The target was an AAA family ATPase from Roseobacter, shown as a sequence that may cover only one of its domains.

Target sequence: MTTPAIFVSGLPGVGKTTLCRAVARRLGIRFLRFDDLVTNAPPRPFDFAKLIEAAKPLFTRHLTLCDSFPKGAAQAEVLDPVARPVLMLCIEDDPVVAAERAQRRSPRRFTPERIREKFAKRAEQTAELRHYCRSRGTPIAELHNGPERSAFLEAGIHIIAKTVRTENLHATE

Starting minibinder: MESELDRLSDEELIEYFIELARYFFENDGDDDDFEAVVNVYRRVVRRLARNGRSDPDLTDFFFDFLDRFVLR

This is the structural model for those sequences.
């Protein structure tokens, strides 16, 4: 039995974790960040397949938001026996705005050249993940992170609440 | 499920950090992956400090990691 999962994807600084926290608080849905896996299921030697194997106990029967993993089709394939995607939620932002937000948060890490490289790589991974989800019949939803934080959060909560009803899952865990 | 990391010996925890940092670069990690690497490093430093230890080679490795990630 595999965990029903929502893949929350988007560029760095686009609001993924902010949304996941708001959804967890409002709808009582668990979320797991990549950091949670690394901390609570440290494989030796490290690789993503071993991480997911060690992390199986963190994936329950209940709908779970996956924050910032999987990245791309290869990781999604590794995750598939453990967590099946029931929705891919793509958080979109103007890439110029996202880059400025990322640079302000970590100006040394996000020089203009690094931003271009990382955003190009992330966009490629997102396209691969979209293709993977589409090939499996997984719905893909777009969510725009606009200037109004509350509107962004309410729209995201609404999309996820619809998915919860479709999956006929309880809002708690 | 606070920390499976607490079950590792000092040496195992150091090696896990090094492995994670290498995975990050080999897989062109992003901001979320970088945060995870830094959080593990902080746990290593706290553990060694509690044990009255310092590891200059590990400190050098981490600063090299930061330089490679921050600088071109």
């Amino acid at each position: 039995m595999t965990t029903p999962a929502i893949f929350v994807s988007g560029l760095p600084g686009v609001g993924k974790t902010t949304l996941c926290r708001a959804v967890a608080r409002r709808l009582g849905i668990r979320f797991l960040r990549f950091d949670d896996l690394v901390t609570n299921a440290p494989p030796r030697p490290f690789d993503f397949a071993k991480l997911i194997e060690a992390a199986k106990p963190l994936f329950t029967r209940h709908l779970t938001l996956c924050d910032s993993f999987p990245k791309g089709a290869a990781q999604a394939e590794v995750l598939d026996p453990v967590a099946r995607p029931v929705l891919m939620l793509c958080i979109e932002d103007d890439p110029v705005v996202a880059a400025e937000r990322a640079q302000r948060r970590s100006p040394r890490r996000f020089t203009p050249e690094r931003i271009r490289e990382k955003f190009a790589k992330r966009a490629e991974q997102t396209a691969e993940l979209r293709h993977y989800c589409r090939s499996r019949g997984t719905p893909i939803a777009e969510l725009h992170n606009g200037p109004e934080r509350s509107a962004f959060l309410e729209a995201g909560i609404h999309i996820i609440a619809k998915t919860v009803r479709t999956e006929n899952l309880h809002a708690t865990e | 499920m606070e920390s499976e990391l607490d079950r590792l010996s000092d040496e195992e925890l150091i090696e896990y950090f090094i492995e994670l940092a290498r995975y990050f670069f080999e897989n062109d990690g992003d901001d979320d992956d970088f945060e995870a690497v830094v959080n593990v490093y902080r746990r290593v430093v706290r553990r060694l400090a509690r044990n009255g230890r310092s590891d200059p080679d590990l400190t050098d490795f981490f600063f090299d990691f930061l330089d490679r990630f921050v600088l071109r």

All structures and outcomes described here were computed, and none was measured by experiment.

The first variant, E19M, was strongly disfavored by the calculation. In the binder's first helix, E19 had lain against target R44, forming a salt bridge with it and a hydrogen bond to the backbone of target F46. With methionine there, the binder could not be placed reliably. A long, nonpolar side chain probably suited this polar spot poorly, and the starting sequence remained the working design.

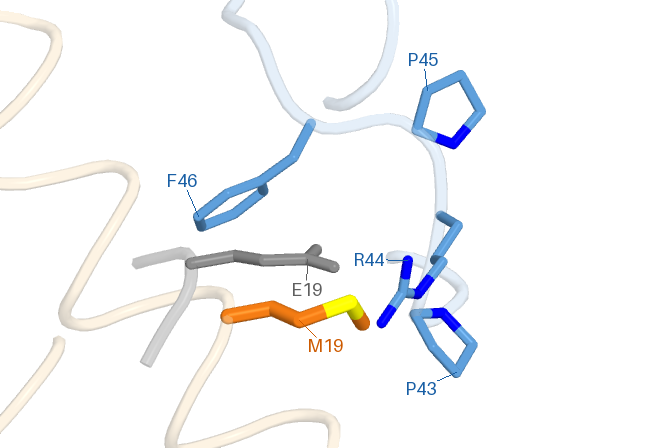
E19M beside target P43, R44, P45 and F46, with the old side chain in gray, the new one in orange and target residues in blue. Only one of the repeated predictions is pictured each time, with dashes for its possible hydrogen bonds; the discussion ignores those that don't recur across predictions.

E4N/E19M was also heavily disfavored. Binder E4, in the N-terminal loop, had rested on target N40 and P42, and asparagine made that side chain shorter and neutral. The docking was again uncertain. Since E19M had fared as badly alone, the result showed only that E4N did not rescue it.

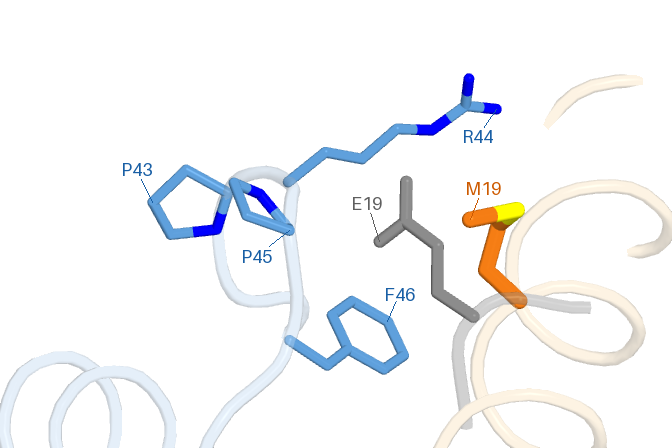
The E19M replacement of this pair, with target P43, R44, P45 and F46.

The calculation came down strongly against L20F/R72Q. Binder L20, in the first helix, had occupied a hydrophobic patch formed by target V38 and F46, whereas the C-terminal R72 had only grazed target R114. No dependable complex emerged. Crowding by the larger ring was a plausible cause, although this variant could not separate the two replacements.

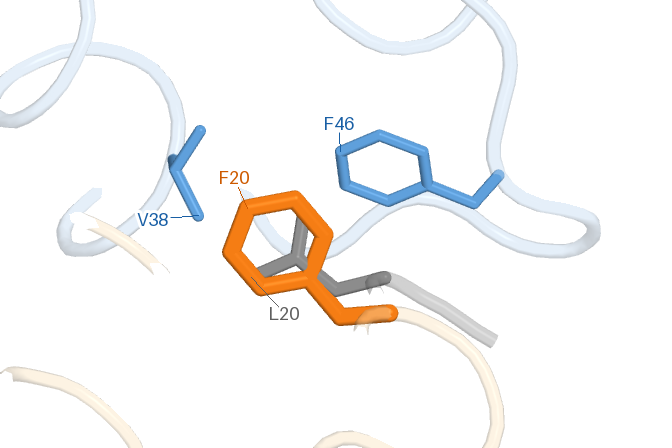
L20F next to target V38 and F46.

V40D was likewise strongly disfavored. Binder V40, in the second helix, had made only glancing contact with target V38, too little to explain why the binding mode became uncertain. Aspartate favors helices weakly and is costly to shield from water, so it may have disturbed the binder's fold or the edge of the hydrophobic patch.

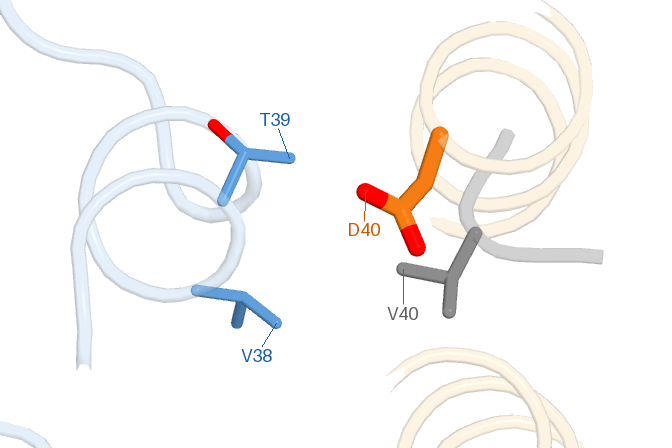
V40D near target V38 and T39.

E12R/L71A was disfavored by a wide margin. Binder E12, in the first helix, had been at the fringe of target R44, and L71, at the end of the third helix, had only brushed target R114. The variant had no well-defined position on the target. Placing a positive charge near R44 may have caused repulsion, but the simultaneous trimming of L71 left the cause open.

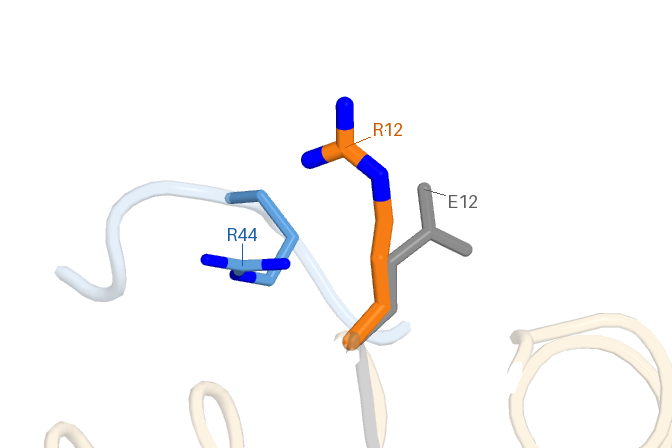
E12R near target R44, with the variant laid onto the earlier design's pose.

The calculation favored S3Y/R72Q. In the N-terminal loop, binder S3 had scarcely reached target T39 and N40, while the larger tyrosine lay against N40. Q72 kept no consistent contact in place of the marginal one between R72 and target R114. Elsewhere, binder F24 settled against target F34 and F46, although some contacts with target K71 and R109 were lost, including the salt bridge from binder D31 to R109. Added packing and one less positive charge near a basic surface could each have helped. Both replacements entered the working design.

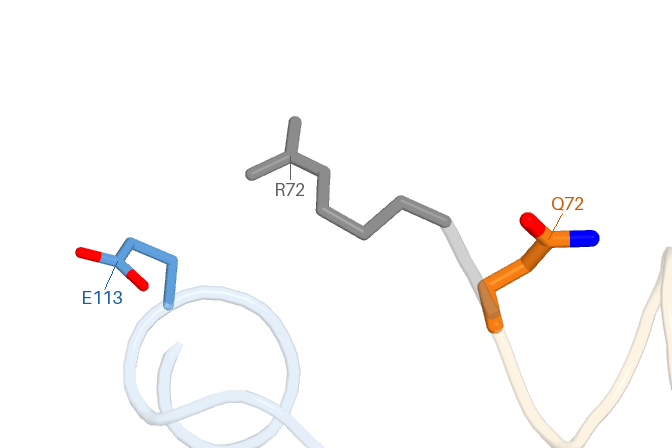
R72Q with target E113.

L20F, now made alone in this working design, was disfavored. The leucine had still been seated on target V38 and F46, and with phenylalanine no trustworthy arrangement was found. Hydrophobicity was evidently not enough, and the patch seemed to fit a branched aliphatic side chain better than a broad, rigid ring.

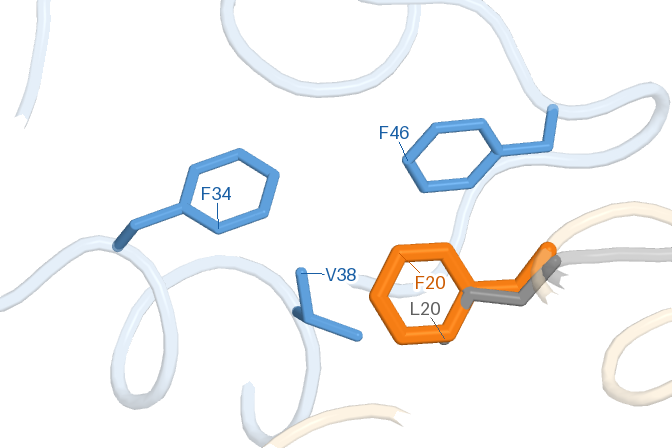
L20F among target F34, V38 and F46.

E19L/A36S was strongly disfavored by the calculation. Leucine removed the charge that had paired binder E19 with target R44. Serine put a hydroxyl where binder A36, in the second helix, had sat against target F34 and D35. The complex was too uncertain to yield new contacts. The result echoed methionine at position 19, but a polar group against the target's aromatic ring may also have been costly.

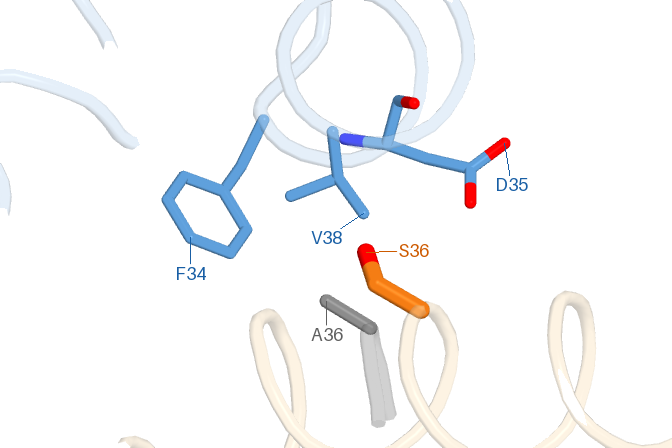
A36S facing target F34, D35 and V38.

For E4K/E19D, too, the calculation was strongly unfavorable. Lysine reversed the charge of binder E4 beside target N40 and P42, while aspartate kept the charge of E19 on a shorter side chain. The binder found no convincing placement. The shorter acid may have met target R44 poorly, or the lysine may have been unwelcome. Either way, a negative charge at position 19 did not by itself preserve the predicted interface.

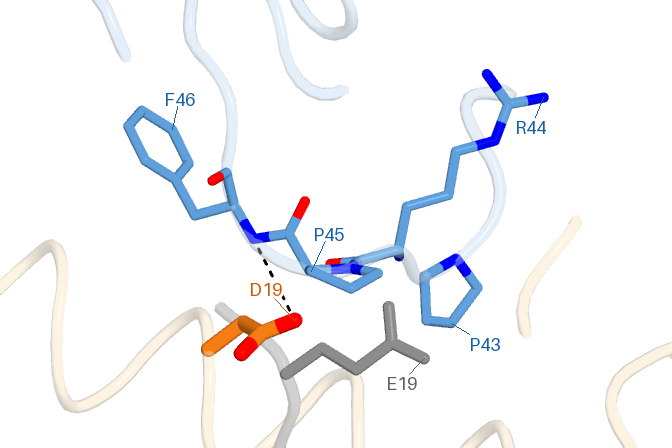
E19D beside target P43, R44, P45 and F46.

E4G/E19S was favored by the calculation. Glycine gave up the packing of binder E4 on target N40 and P42 and stayed only loosely in touch with that region. S19 lost the salt bridge to target R44, but nestled against target P45 and F46 and hydrogen-bonded to the F46 backbone. Meanwhile, binder L8 and E12 closed on R44, with E12 supplying a salt bridge.

The target arginine had thus changed partners. A small hydroxyl side chain apparently satisfied the target backbone while leaving room for this arrangement, though flexibility from the glycine may have contributed. The pair was carried forward.

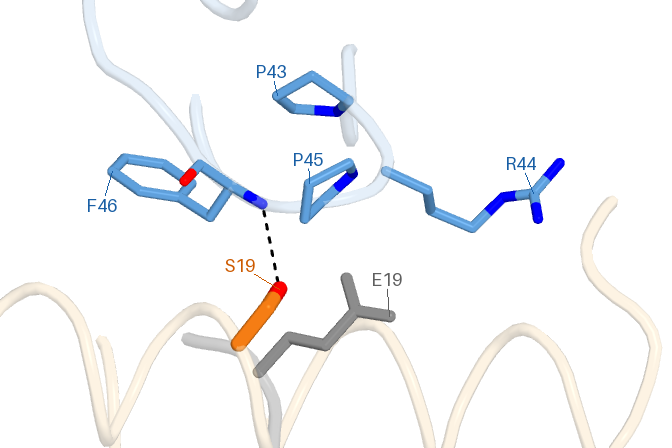
E19S against target P43, R44, P45 and F46.

The calculation also favored V70E. In the working design, binder V70 in the third helix had been only weakly in contact with target R108 and R114. Glutamate lay along R108, and its backbone formed a hydrogen bond with that of target R109. The binder's loop between the first two helices also changed partners. Its D28 and G29 made backbone hydrogen bonds to target R122, and D30 packed against target K71, while backbone bonds to target K118 and K121 and the D30 salt bridge to R122 disappeared. An acid plausibly suited this arginine-rich region, even though E70 formed no salt bridge of its own. V70E joined the working design.

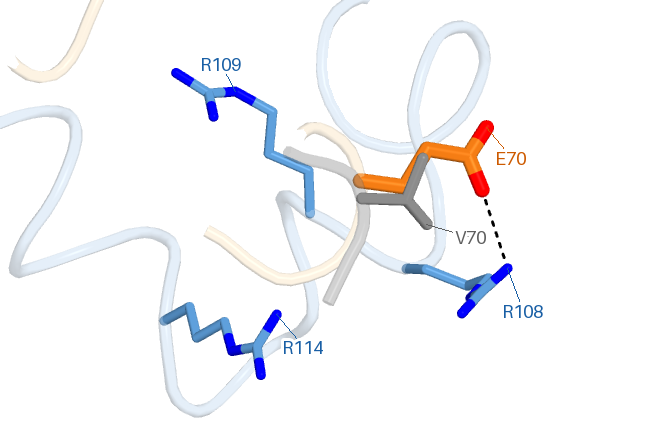
V70E among target R108, R109 and R114.

D33S was strongly disfavored. Binder D33, near the start of the second helix, had formed a salt bridge with target K71, whereas serine merely grazed target F34. Binder F24 also left target F34 and F46, and D28 lost its backbone bond to target R122. New salt bridges from binder D30 to target R122 and from D31 to target R105 did not compensate. As a single replacement, this was good evidence that the model depended on aspartate here, probably for its pairing with K71.

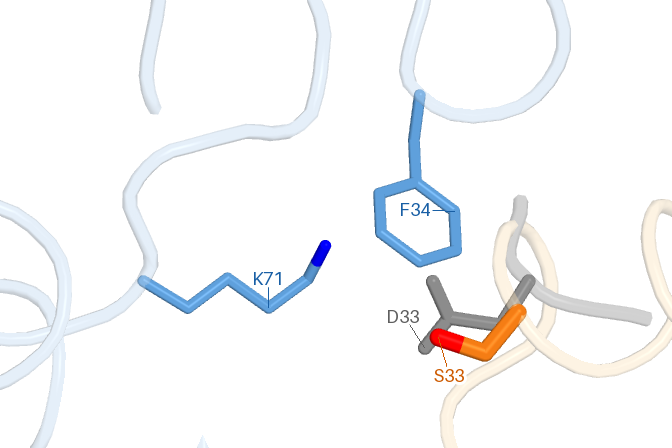
D33S near target F34 and K71.

D31T/N39Y, both in the second helix, was disfavored by the calculation. Binder D31 had by then been resting on target P12 and was again paired with target R109, while threonine lay against target F110 instead. Binder N39 had hydrogen-bonded to target D35, while tyrosine packed on target T39. The loop before this helix also returned to several of its earlier contacts. Each replacement traded a specific polar interaction for packing, and either exchange could have accounted for the decline.

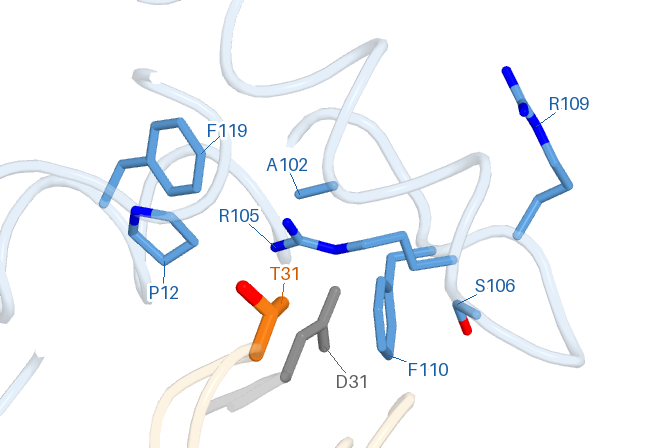
D31T with target P12, A102, R105, S106, R109, F110 and F119.

Y23Q/L71Q was heavily disfavored. The ring of binder Y23, in the first helix, had covered target F46 and D47. Glutamine instead touched target P45 and F46 and hydrogen-bonded to the F46 backbone. Binder L71 had packed on target R108 and made a backbone hydrogen bond to target R114, and Q71 kept only a faint contact with R114. The whole binder shifted, drawing its L8 and E12 away from target R44. Loss of the aromatic ring may have loosened the first helix, but the change at position 71 could have shared in the effect.

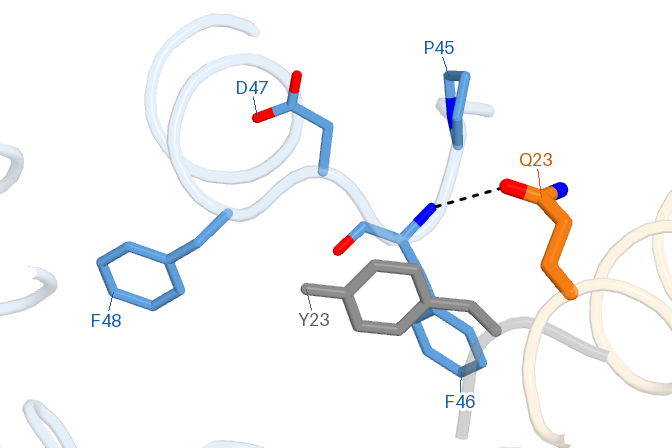
Y23Q beside target P45, F46, D47 and F48.

The calculation disfavored F24A/L71D. Binder F24, in the first helix, had spanned target F34 and F46, and alanine made no lasting contact. D71 kept the backbone hydrogen bond to target R114 but lost the packing on target R108. Binder D28 and G29 also lost their backbone bonds to target R122. Both replacements removed nonpolar surface, a possible reason for the result, though their shares were unknown.

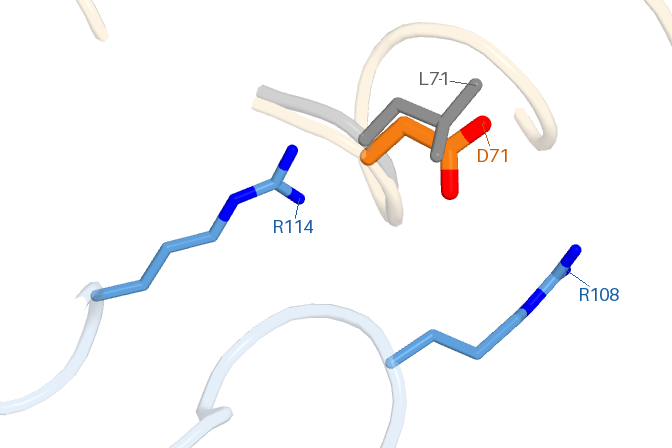
L71D near target R108 and R114.

L71R was neither favored nor disfavored, and the working design kept its leucine. Arginine preserved the backbone hydrogen bond to target R114 without packing on target R108. Elsewhere, binder D33 and A36 gained contacts with target F34 and D35, respectively, while binder F24 withdrew from target F34 and F46. The tolerance was consistent with position 71 acting mainly through its backbone, and it suggested that the F24 contacts were not indispensable.

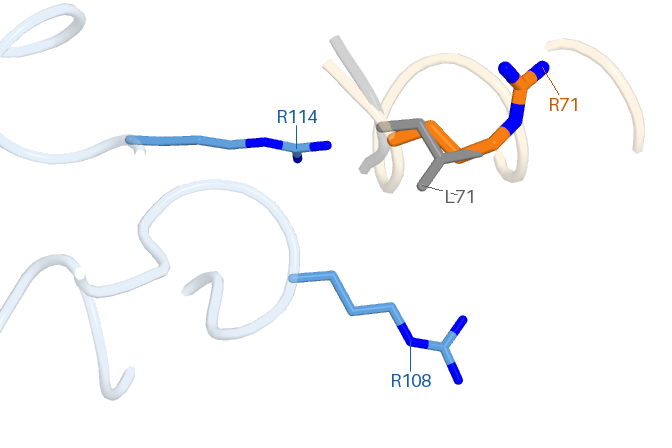
L71R near target R108 and R114.

G4T/D28Y was strongly disfavored by the calculation. Binder T4 remained as peripheral to target T39, N40 and P42 as glycine had been. In the loop after the first helix, binder D28 had formed a salt bridge with target K121 and a backbone hydrogen bond to target R122, whereas tyrosine only leaned on K121. Neighboring G29 also lost its bond to R122. These losses pointed to D28Y as the likelier cause, although threonine could have restricted the N-terminal backbone.

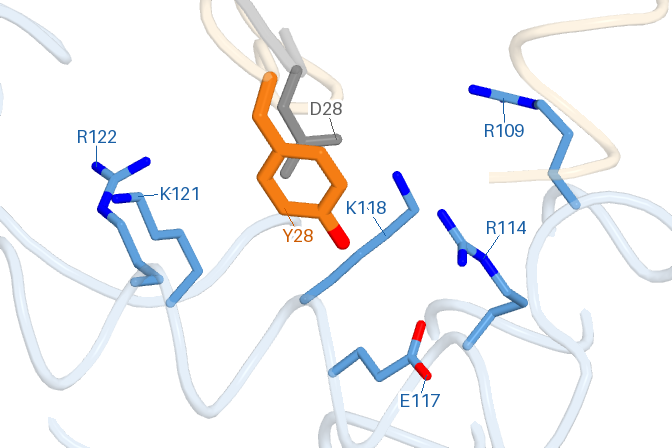
D28Y among target R109, R114, E117, K118, K121 and R122.

The best design overall carried S3Y/E4G/E19S/V70E/R72Q. The calculation strongly favored it over the starting design, and its interface was predicted with confidence.

Final sequence: MEYGLDRLSDEELIEYFISLARYFFENDGDDDDFEAVVNVYRRVVRRLARNGRSDPDLTDFFFDFLDRFELQ

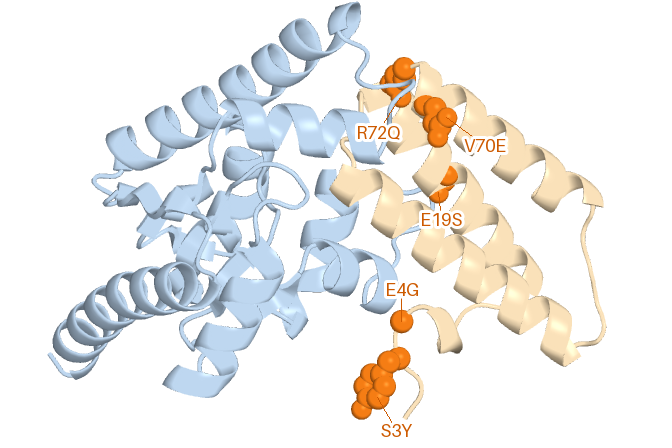
The final complex, with the target in pale blue, the binder in pale orange and the side chains that differ from the start as orange spheres.

Taken together, the predictions favored a binder that met two kinds of target surface. The first, built around target F34, V38 and P42 through F46, was covered by binder L5, L8, Y16, L20, Y23 and F24, with the small A36 against target F34. It called for well-fitted hydrophobic and aromatic side chains, with leucine preferred to phenylalanine at binder position 20. Polar groups completed the fit: binder E12 paired with target R44, S19 bonded to the backbone of target F46, and N39 bonded to target D35. Serine at position 19 was favored in combination with G4, while every variant with methionine, leucine or aspartate there was disfavored.

The second surface was rich in lysine and arginine, and there the predictions favored acids. Binder D28 paired with target K121, D31 with R109, D32 with K16 and K71, D30 and D33 with K71, and E35 with R105. Binder residues 69 to 72 added backbone hydrogen bonds to target R109, R114 and K118. Single replacements gave the firmest support to aspartate at binder position 33 and glutamate at 70, and showed that position 71 tolerated arginine. The predictions argued against removing the D33 charge, enlarging L20 or putting aspartate at binder position 40. Less decisively, because the evidence came from paired replacements, they also argued against neutralizing binder D28 or D31, reversing the charge of E12 or removing the ring of Y23.